The target is a lipocalin/cytosolic fatty-acid binding domain-containing protein from Polypedilum vanderplanki.

Target sequence: MEKFCNKQYKQISRDEFYDEYLKGLGYNYLIRKIATNLFITSKLSKINDEEFKIETSTLLSSQALTFKIGKEIENFTIEGRKVKSTFTIDDNKLIEKQIEGDKKVTIVRKFHDSELIIDLSVNGITTRLKNILIK

Starting minibinder sequence: NNEEEARRKLIFRVAKEFALDYIDETLEAIDEEGGEDAKLDEIYSTLEDFFEIFKRNHPEDAERLEREVYRELYKRYRAR

Co-folded model of the target and the binder:
Amino acid sequence: MEKFCNKQYKQISRDEFYDEYLKGLGYNYLIRKIATNLFITSKLSKINDEEFKIETSTLLSSQALTFKIGKEIENFTIEGRKVKSTFTIDDNKLIEKQIEGDKKVTIVRKFHDSELIIDLSVNGITTRLKNILIK
Amino acid sequence: NNEEEARRKLIFRVAKEFALDYIDETLEAIDEEGGEDAKLDEIYSTLEDFFEIFKRNHPEDAERLEREVYRELYKRYRAR
Repeated sequence: MEKFCNKQYKQISRDEFYDEYLKGLGYNYLIRKIATNLFITSKLSKINDEEFKIETSTLLSSQALTFKIGKEIENFTIEGRKVKSTFTIDDNKLIEKQIEGDKKVTIVRKFHDSELIIDLSVNGITTRLKNILIK
Repeated sequence: NNEEEARRKLIFRVAKEFALDYIDETLEAIDEEGGEDAKLDEIYSTLEDFFEIFKRNHPEDAERLEREVYRELYKRYRAR
């Protein structure tokens, strides 16, 4: 995982299920319209031996979260949802599980040298975001 | 610096454009489908959520964005 740290990835595409995923999260029309028109950049950093930081941003919004593997923390997502997040690592995959009341969201970030594939799941709906290394 | 100020102006313009496009689309839907009271309530609720997120990210411009967007909503609603 460390070899993917301090690299910046920019979303270049998303599949046809993205809007349905956003509806599953409970987003209103304006927020979904913004999300489908503004692409996200992502950066993972290792802060110390125990902590990582994930930063995500669009033109209009940014979020940063510092976490320990396996430890649940409160997260305030880039679109403003308050969730409880737990992160685990499986080889080149950073797996985030979010709980927001009855909603369970899974985010799998699959890191590669020049791309990042993100699979997002809620309520049985899965959408895939493709990102490329830019820095 | 100049790049940071230019970026702030771009952010404000883009945010305002999204909000106003949404307003236009919803006012058009009122004309076509009716449901004015419910749709206006939805506009206000939706914009409040959007402004909350914008304020969290851009507190210095948030009040101005709100004023300008609500002014445009009022103007466009009355023009009908």

All structures and binding outcomes here are computational predictions, and none has been measured.

The first variant, D21->G in the binder's first helix, ranks about the same as the starting design. The aspartate only grazes target K33, and glycine makes no stable contact. Although binder I11 also loses touch with target L60, the acidic side chain appears dispensable. The starting design remains the parent sequence, which changes only when a variant outranks it.

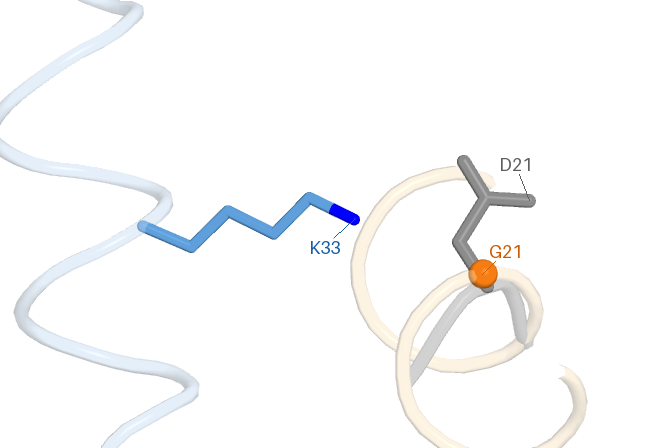
D21->G beside target K33, with the old side chain in gray, the new one in orange and target residues in blue. Only one of the repeated predictions is pictured each time, with dashes for its possible hydrogen bonds; the discussion ignores those that don't recur across predictions.

R7->V + A19->W + T46->S is predicted to bind far worse, with no reliable placement on the target. In the parent, first-helix R7 and A19 lie at the fringe, near target T58 and L59 and target L30 respectively, while second-helix T46 rests against target N28 and L30. Tryptophan may crowd the interface, or serine may be too small, but these effects cannot be separated.

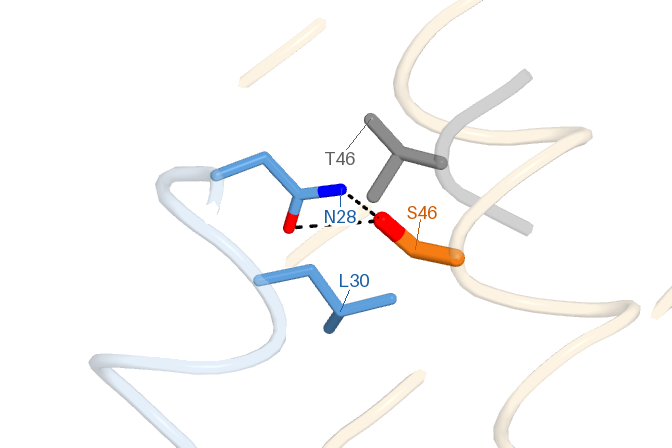
T46->S with target N28 and L30.

With F18->L, predicted affinity decreases sharply, and the complex can no longer be modelled with confidence. Binder F18 projects from the first helix onto K33, I34 and N37 of a target helix and the adjoining loop residue L38. Leucine is also hydrophobic, so the result suggests that this patch needs the breadth and flat shape of the ring.

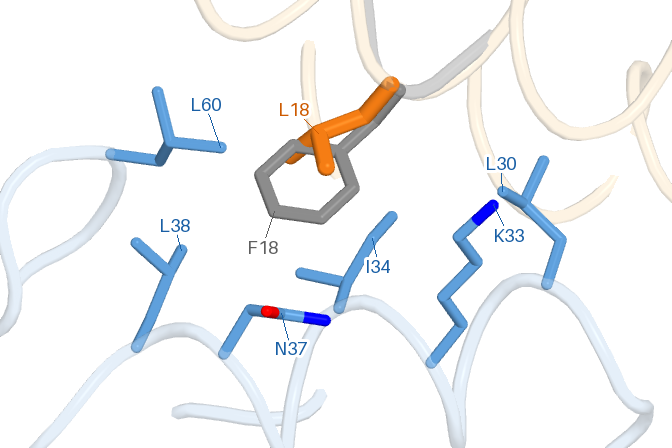
F18->L among target L30, K33, I34, N37, L38 and L60.

F18->Q ranks lower than the parent sequence. Of the ring's partners, glutamine keeps only target I34, and binder F50 loses target I31. New hydrogen bonds from binder R7 to the backbone of target T58 and L59 do not make up the difference. A flexible polar side chain probably covers this patch poorly, though the contacts do not explain why it fares better than leucine.

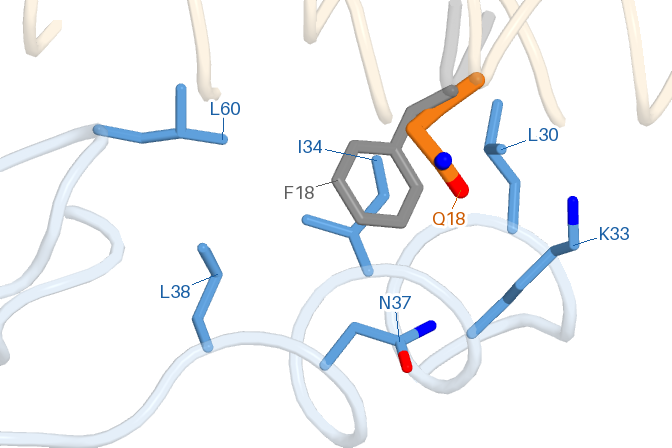
F18->Q among target L30, K33, I34, N37, L38 and L60.

In the second helix, F50->R is predicted to diminish binding greatly, leaving no dependable model of the complex. The phenylalanine lies across target L30, I31 and I34, a hydrophobic face of the target helix. Arginine would bring a charge onto that face, and shielding it from water there is likely to be costly.

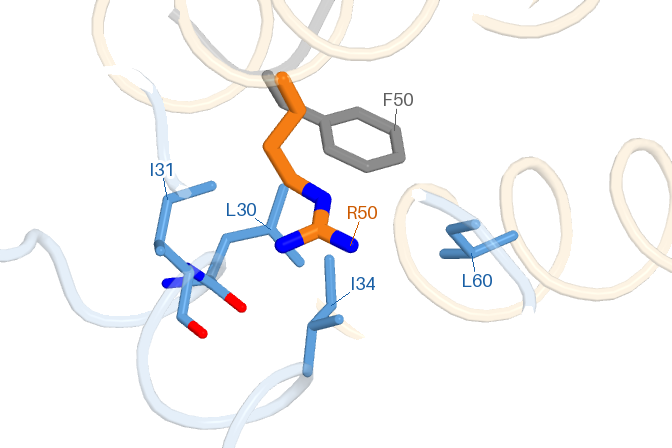
F50->R laid onto the parent's pose, with target L30, I31, I34 and L60.

V14->F, in the first helix, is predicted to bind worse. Valine touches target loop residue L59, whereas phenylalanine also reaches L38 and L60. Meanwhile binder F18 loses its own contact with target L38. The added ring may be competing with F18 for space, a reminder that a side chain can gain partners without improving the interface.

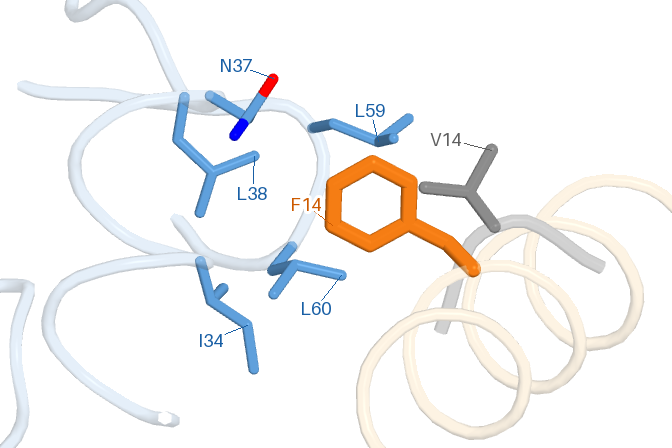
V14->F near target I34, N37, L38, L59 and L60.

Predicted affinity decreases with L10->G. This first-helix leucine leans against target L59, which glycine cannot reach. Neighbours shift too: binder I11 loses target L59, and binder F18 loses target K33 and L38, although binder V14 picks up target L60. Both the missing hydrophobic surface and glycine's tendency to loosen helices could contribute.

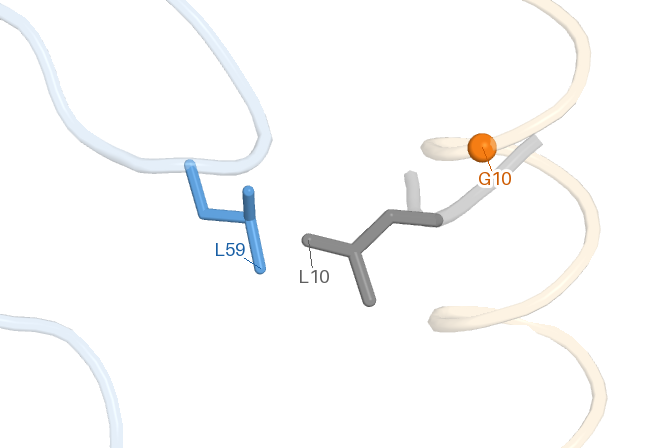
L10->G beside target L59.

L10->A also ranks lower. Alanine makes no lasting contact with target L59, and again binder V14 gains target L60 while binder F18 loses target L38. Because alanine suits helices well, the simplest explanation for both mutations at this position is the loss of leucine's reach toward the target loop.

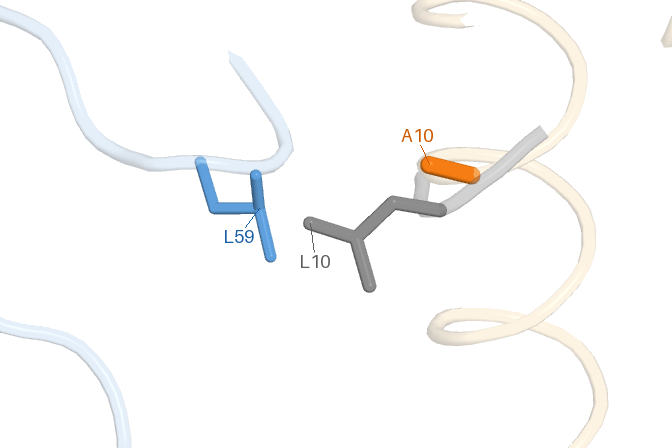
L10->A beside target L59.

The first-helix combination R7->M + F18->Y + A19->V is predicted to diminish binding. M7 and V19 stay peripheral, just brushing target L59 and L30 respectively. Tyrosine keeps target I34 and N37 but gives up K33 and L38. Its hydroxyl may fit poorly where phenylalanine sat, although the other mutations could share responsibility.

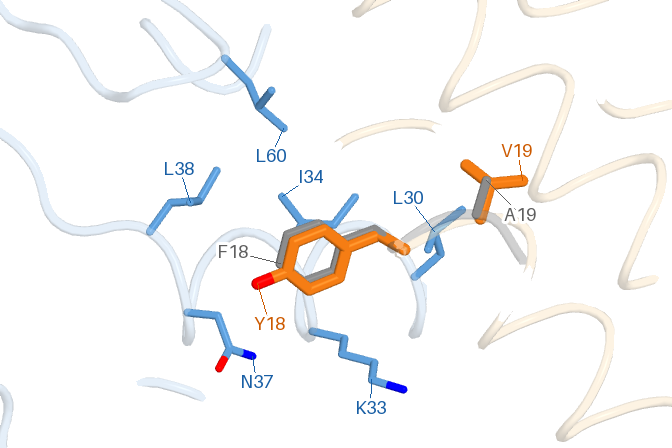
F18->Y and A19->V with target L30, K33, I34, N37, L38 and L60.

A15->N + F18->L + A19->L ranks far lower and yields no trustworthy bound arrangement. The two first-helix alanines have only glancing contact in the parent, A15 with target L60 and A19 with target L30. F18->L alone already causes a comparable drop, so this variant shows only that these larger neighbours do not compensate for the missing ring.

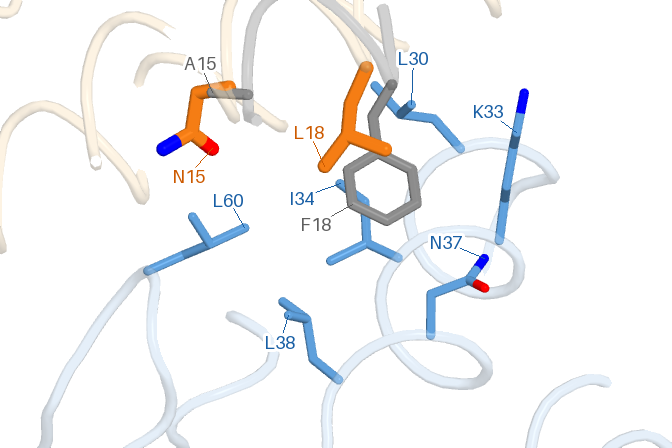
F18->L and A15->N with target L30, K33, I34, N37, L38 and L60.

For A19->G + Y22->F + R56->K, predicted affinity decreases steeply. In the first helix, F22 keeps the tyrosine's contacts with target Y29 and L30, while G19 loses its faint touch on L30. In the second, K56 drops the arginine's contact with target F76. Binder L10 and I11 also slip from target L59 and L60 respectively. Glycine could be unsettling the first helix, but no single cause is isolated.

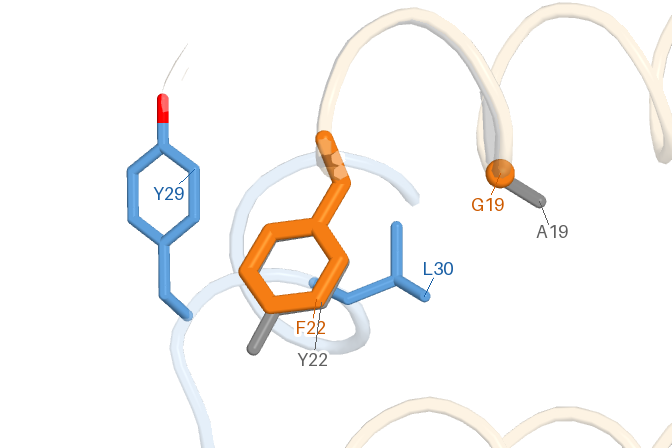
Y22->F and A19->G near target Y29 and L30.

T46->Q is predicted to boost binding. From the second helix, glutamine retains threonine's contacts with target N28 and L30, adds Y29, and hydrogen bonds to the backbone of Y29 and L30. Backbone groups near the start of a helix often lack partners, and the longer amide side chain plausibly satisfies them. Binder F18 also trades target K33 for L60. This variant becomes the parent sequence.

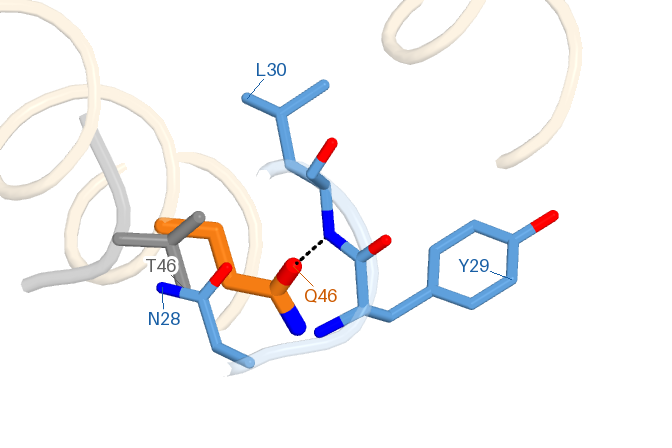
T46->Q with target N28, Y29 and L30.

Y22->F + D49->S + R78->D ranks higher than that new parent. F22 still lies against target Y29 and L30, so these contacts need no hydroxyl. Second-helix S49 gives up the aspartate's hydrogen bond to target N28, and binder position 78, in the third helix, has no stable target contact before or after. Binder I53 gains target I78, but the contacts do not clearly explain the improvement or assign it to one mutation. All three are carried forward. Since Y22->F is accommodated here, it is unlikely to explain the earlier drop with A19->G and R56->K by itself.

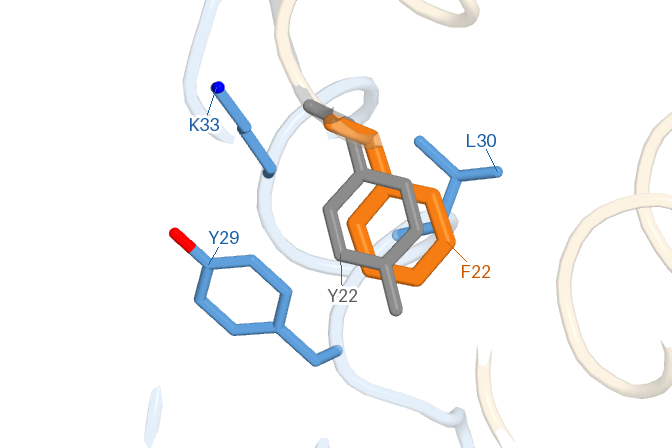
Y22->F beside target Y29, L30 and K33.

L10->I + Q46->S + N57->S is predicted to bind much worse. Isoleucine fails to keep leucine's contact with target L59. S46 still touches target N28 and L30 but lacks glutamine's backbone hydrogen bonds, while second-helix S57 preserves the contact with target S61 and the bond to the S62 backbone. Binder F50 and H58 also stop nestling against target L60. The losses at positions 10 and 46 are plausible causes, consistent with the single mutations there.

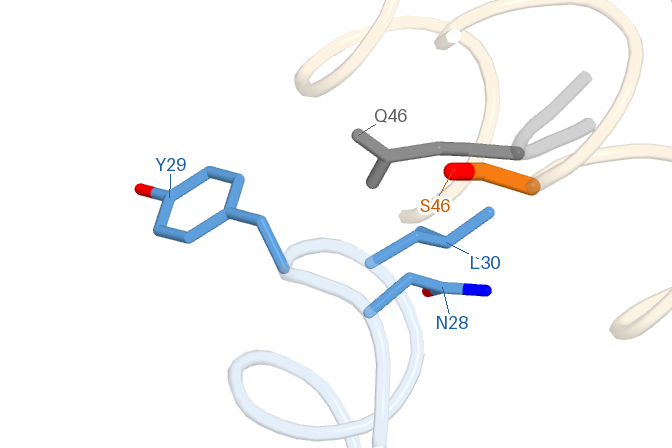
Q46->S with target N28, Y29 and L30.

L47->I leaves predicted affinity essentially unchanged. Either side chain at this second-helix position only skims target L30, which probably explains why the change in branching matters little. Binder I53 loses target I78 without an evident penalty, and the parent keeps its leucine.

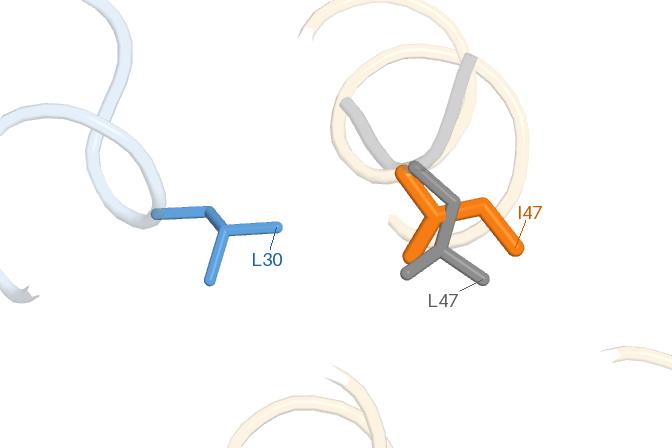
L47->I beside target L30.

V14->L + A15->I + I53->Y ranks far lower. L14 contacts target N37 in place of L59, and I15 meets target I34. In the second helix, Y53 hydrogen bonds to target S61 and the I78 backbone and stays against E79, but abandons I31. Binder L10 and I11 both lose target L59, and binder F18 loses target L38. Together, the larger side chains seem to push the first helix out of its fit, at a cost that the new hydrogen bonds do not repay.

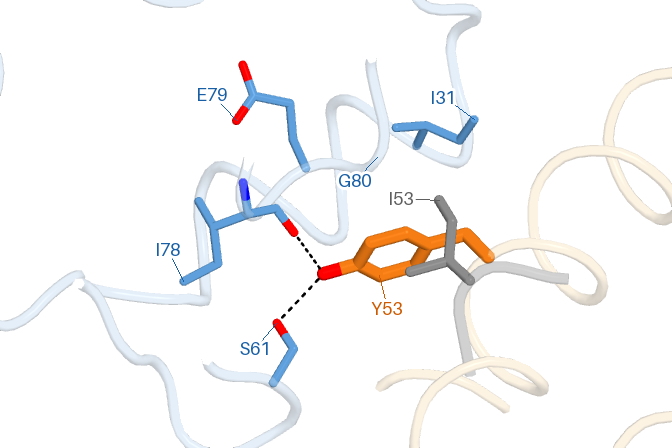
I53->Y among target I31, S61, I78, E79 and G80.

R7->G + F18->W + S49->D is predicted to diminish binding severely. G7 no longer touches the target, W18 keeps phenylalanine's contacts with target I34, N37, L38 and L60, and D49 restores the hydrogen bond to target N28. However, binder F50 loses target L60, and binder I53 loses target I78 and E79. The larger ring might be levering the second helix away, though the glycine and aspartate may also matter.

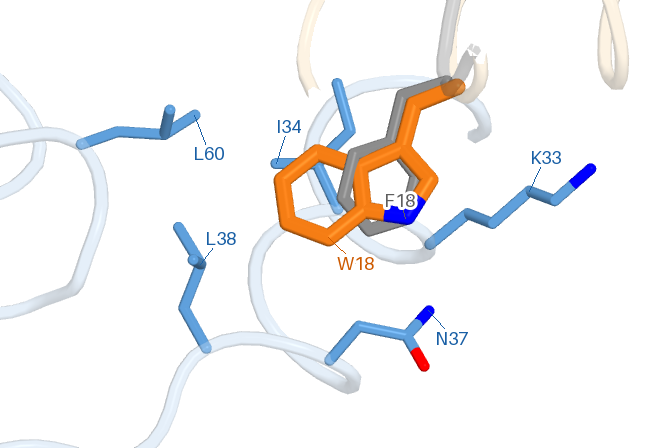
F18->W among target K33, I34, N37, L38 and L60.

With A15->E, the design is predicted to bind worse. Glutamate presses against target L60, which alanine hardly reaches, placing a charged side chain beside a hydrophobic one. Binder I11, F18 and Q46 lose target L59, L38 and L30 respectively. Binder R7 and R56 gain hydrogen bonds to the target backbone, yet the size or charge of glutamate apparently outweighs them.

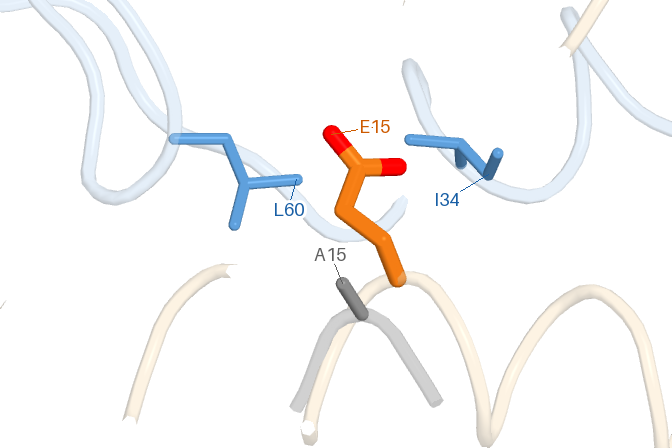
A15->E near target I34 and L60.

Predicted affinity decreases greatly for R7->H + F22->K + F50->Y, and no bound orientation emerges with confidence. R7 is peripheral, but binder F22 covers target Y29 and L30, and binder F50 covers target L30, I31, I34 and L60. Lysine and tyrosine introduce a charge and a hydroxyl onto this largely nonpolar surface, and either or both may be responsible.

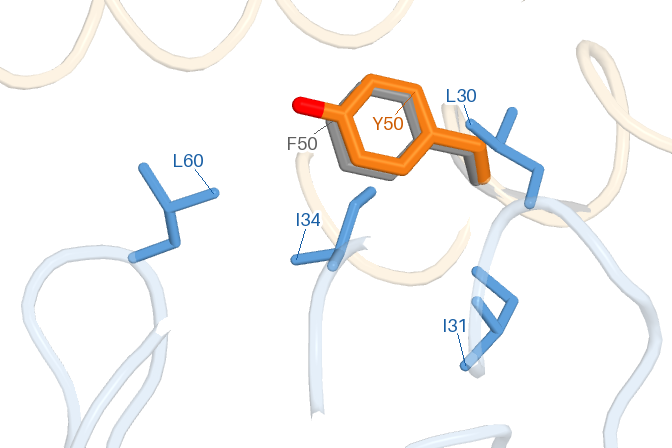
F50->Y laid onto the parent's pose, with target L30, I31, I34 and L60.

The best design overall carries Y22->F + T46->Q + D49->S + R78->D. It ranks higher than the starting design, and its interface is predicted with confidence.

Final sequence: NNEEEARRKLIFRVAKEFALDFIDETLEAIDEEGGEDAKLDEIYSQLESFFEIFKRNHPEDAERLEREVYRELYKRYDAR

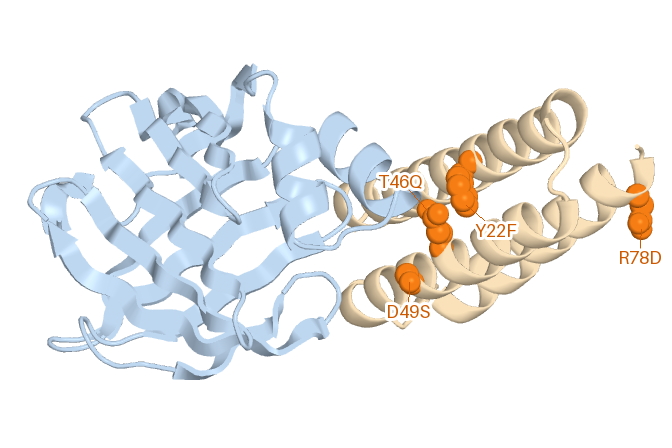
The whole final complex, with the target in pale blue, the binder in pale orange and the side chains that differ from the start as orange spheres.

The predictions favor a binder that covers the target's helix around L30, I31 and I34, and its L59 and L60 loop, with closely fitted hydrophobic side chains. Phenylalanine is preferred at binder positions 18 and 50, and an aromatic ring at 22 suits target Y29 and L30. Leucine at 10 and valine at 14, alongside I11, meet the loop, while binder I53 spans target I31, I78 and E79.

Around this core, the clearest predicted gain from a single mutation comes from glutamine at 46, which reaches the backbone of target Y29 and L30. The final model also pairs binder E25 with target Y29 and K33, and binder R56, N57 and H58 with the backbone of target E79, S62 and L60 respectively, though none of these is tested alone. Binder positions 21 and 47 tolerate the mutations tried.

The predictions argue against shortening binder L10, replacing F18, enlarging V14, or placing charge at positions 15 and 50. Extra hydrogen bonds tend not to help when they come at the expense of the hydrophobic fit.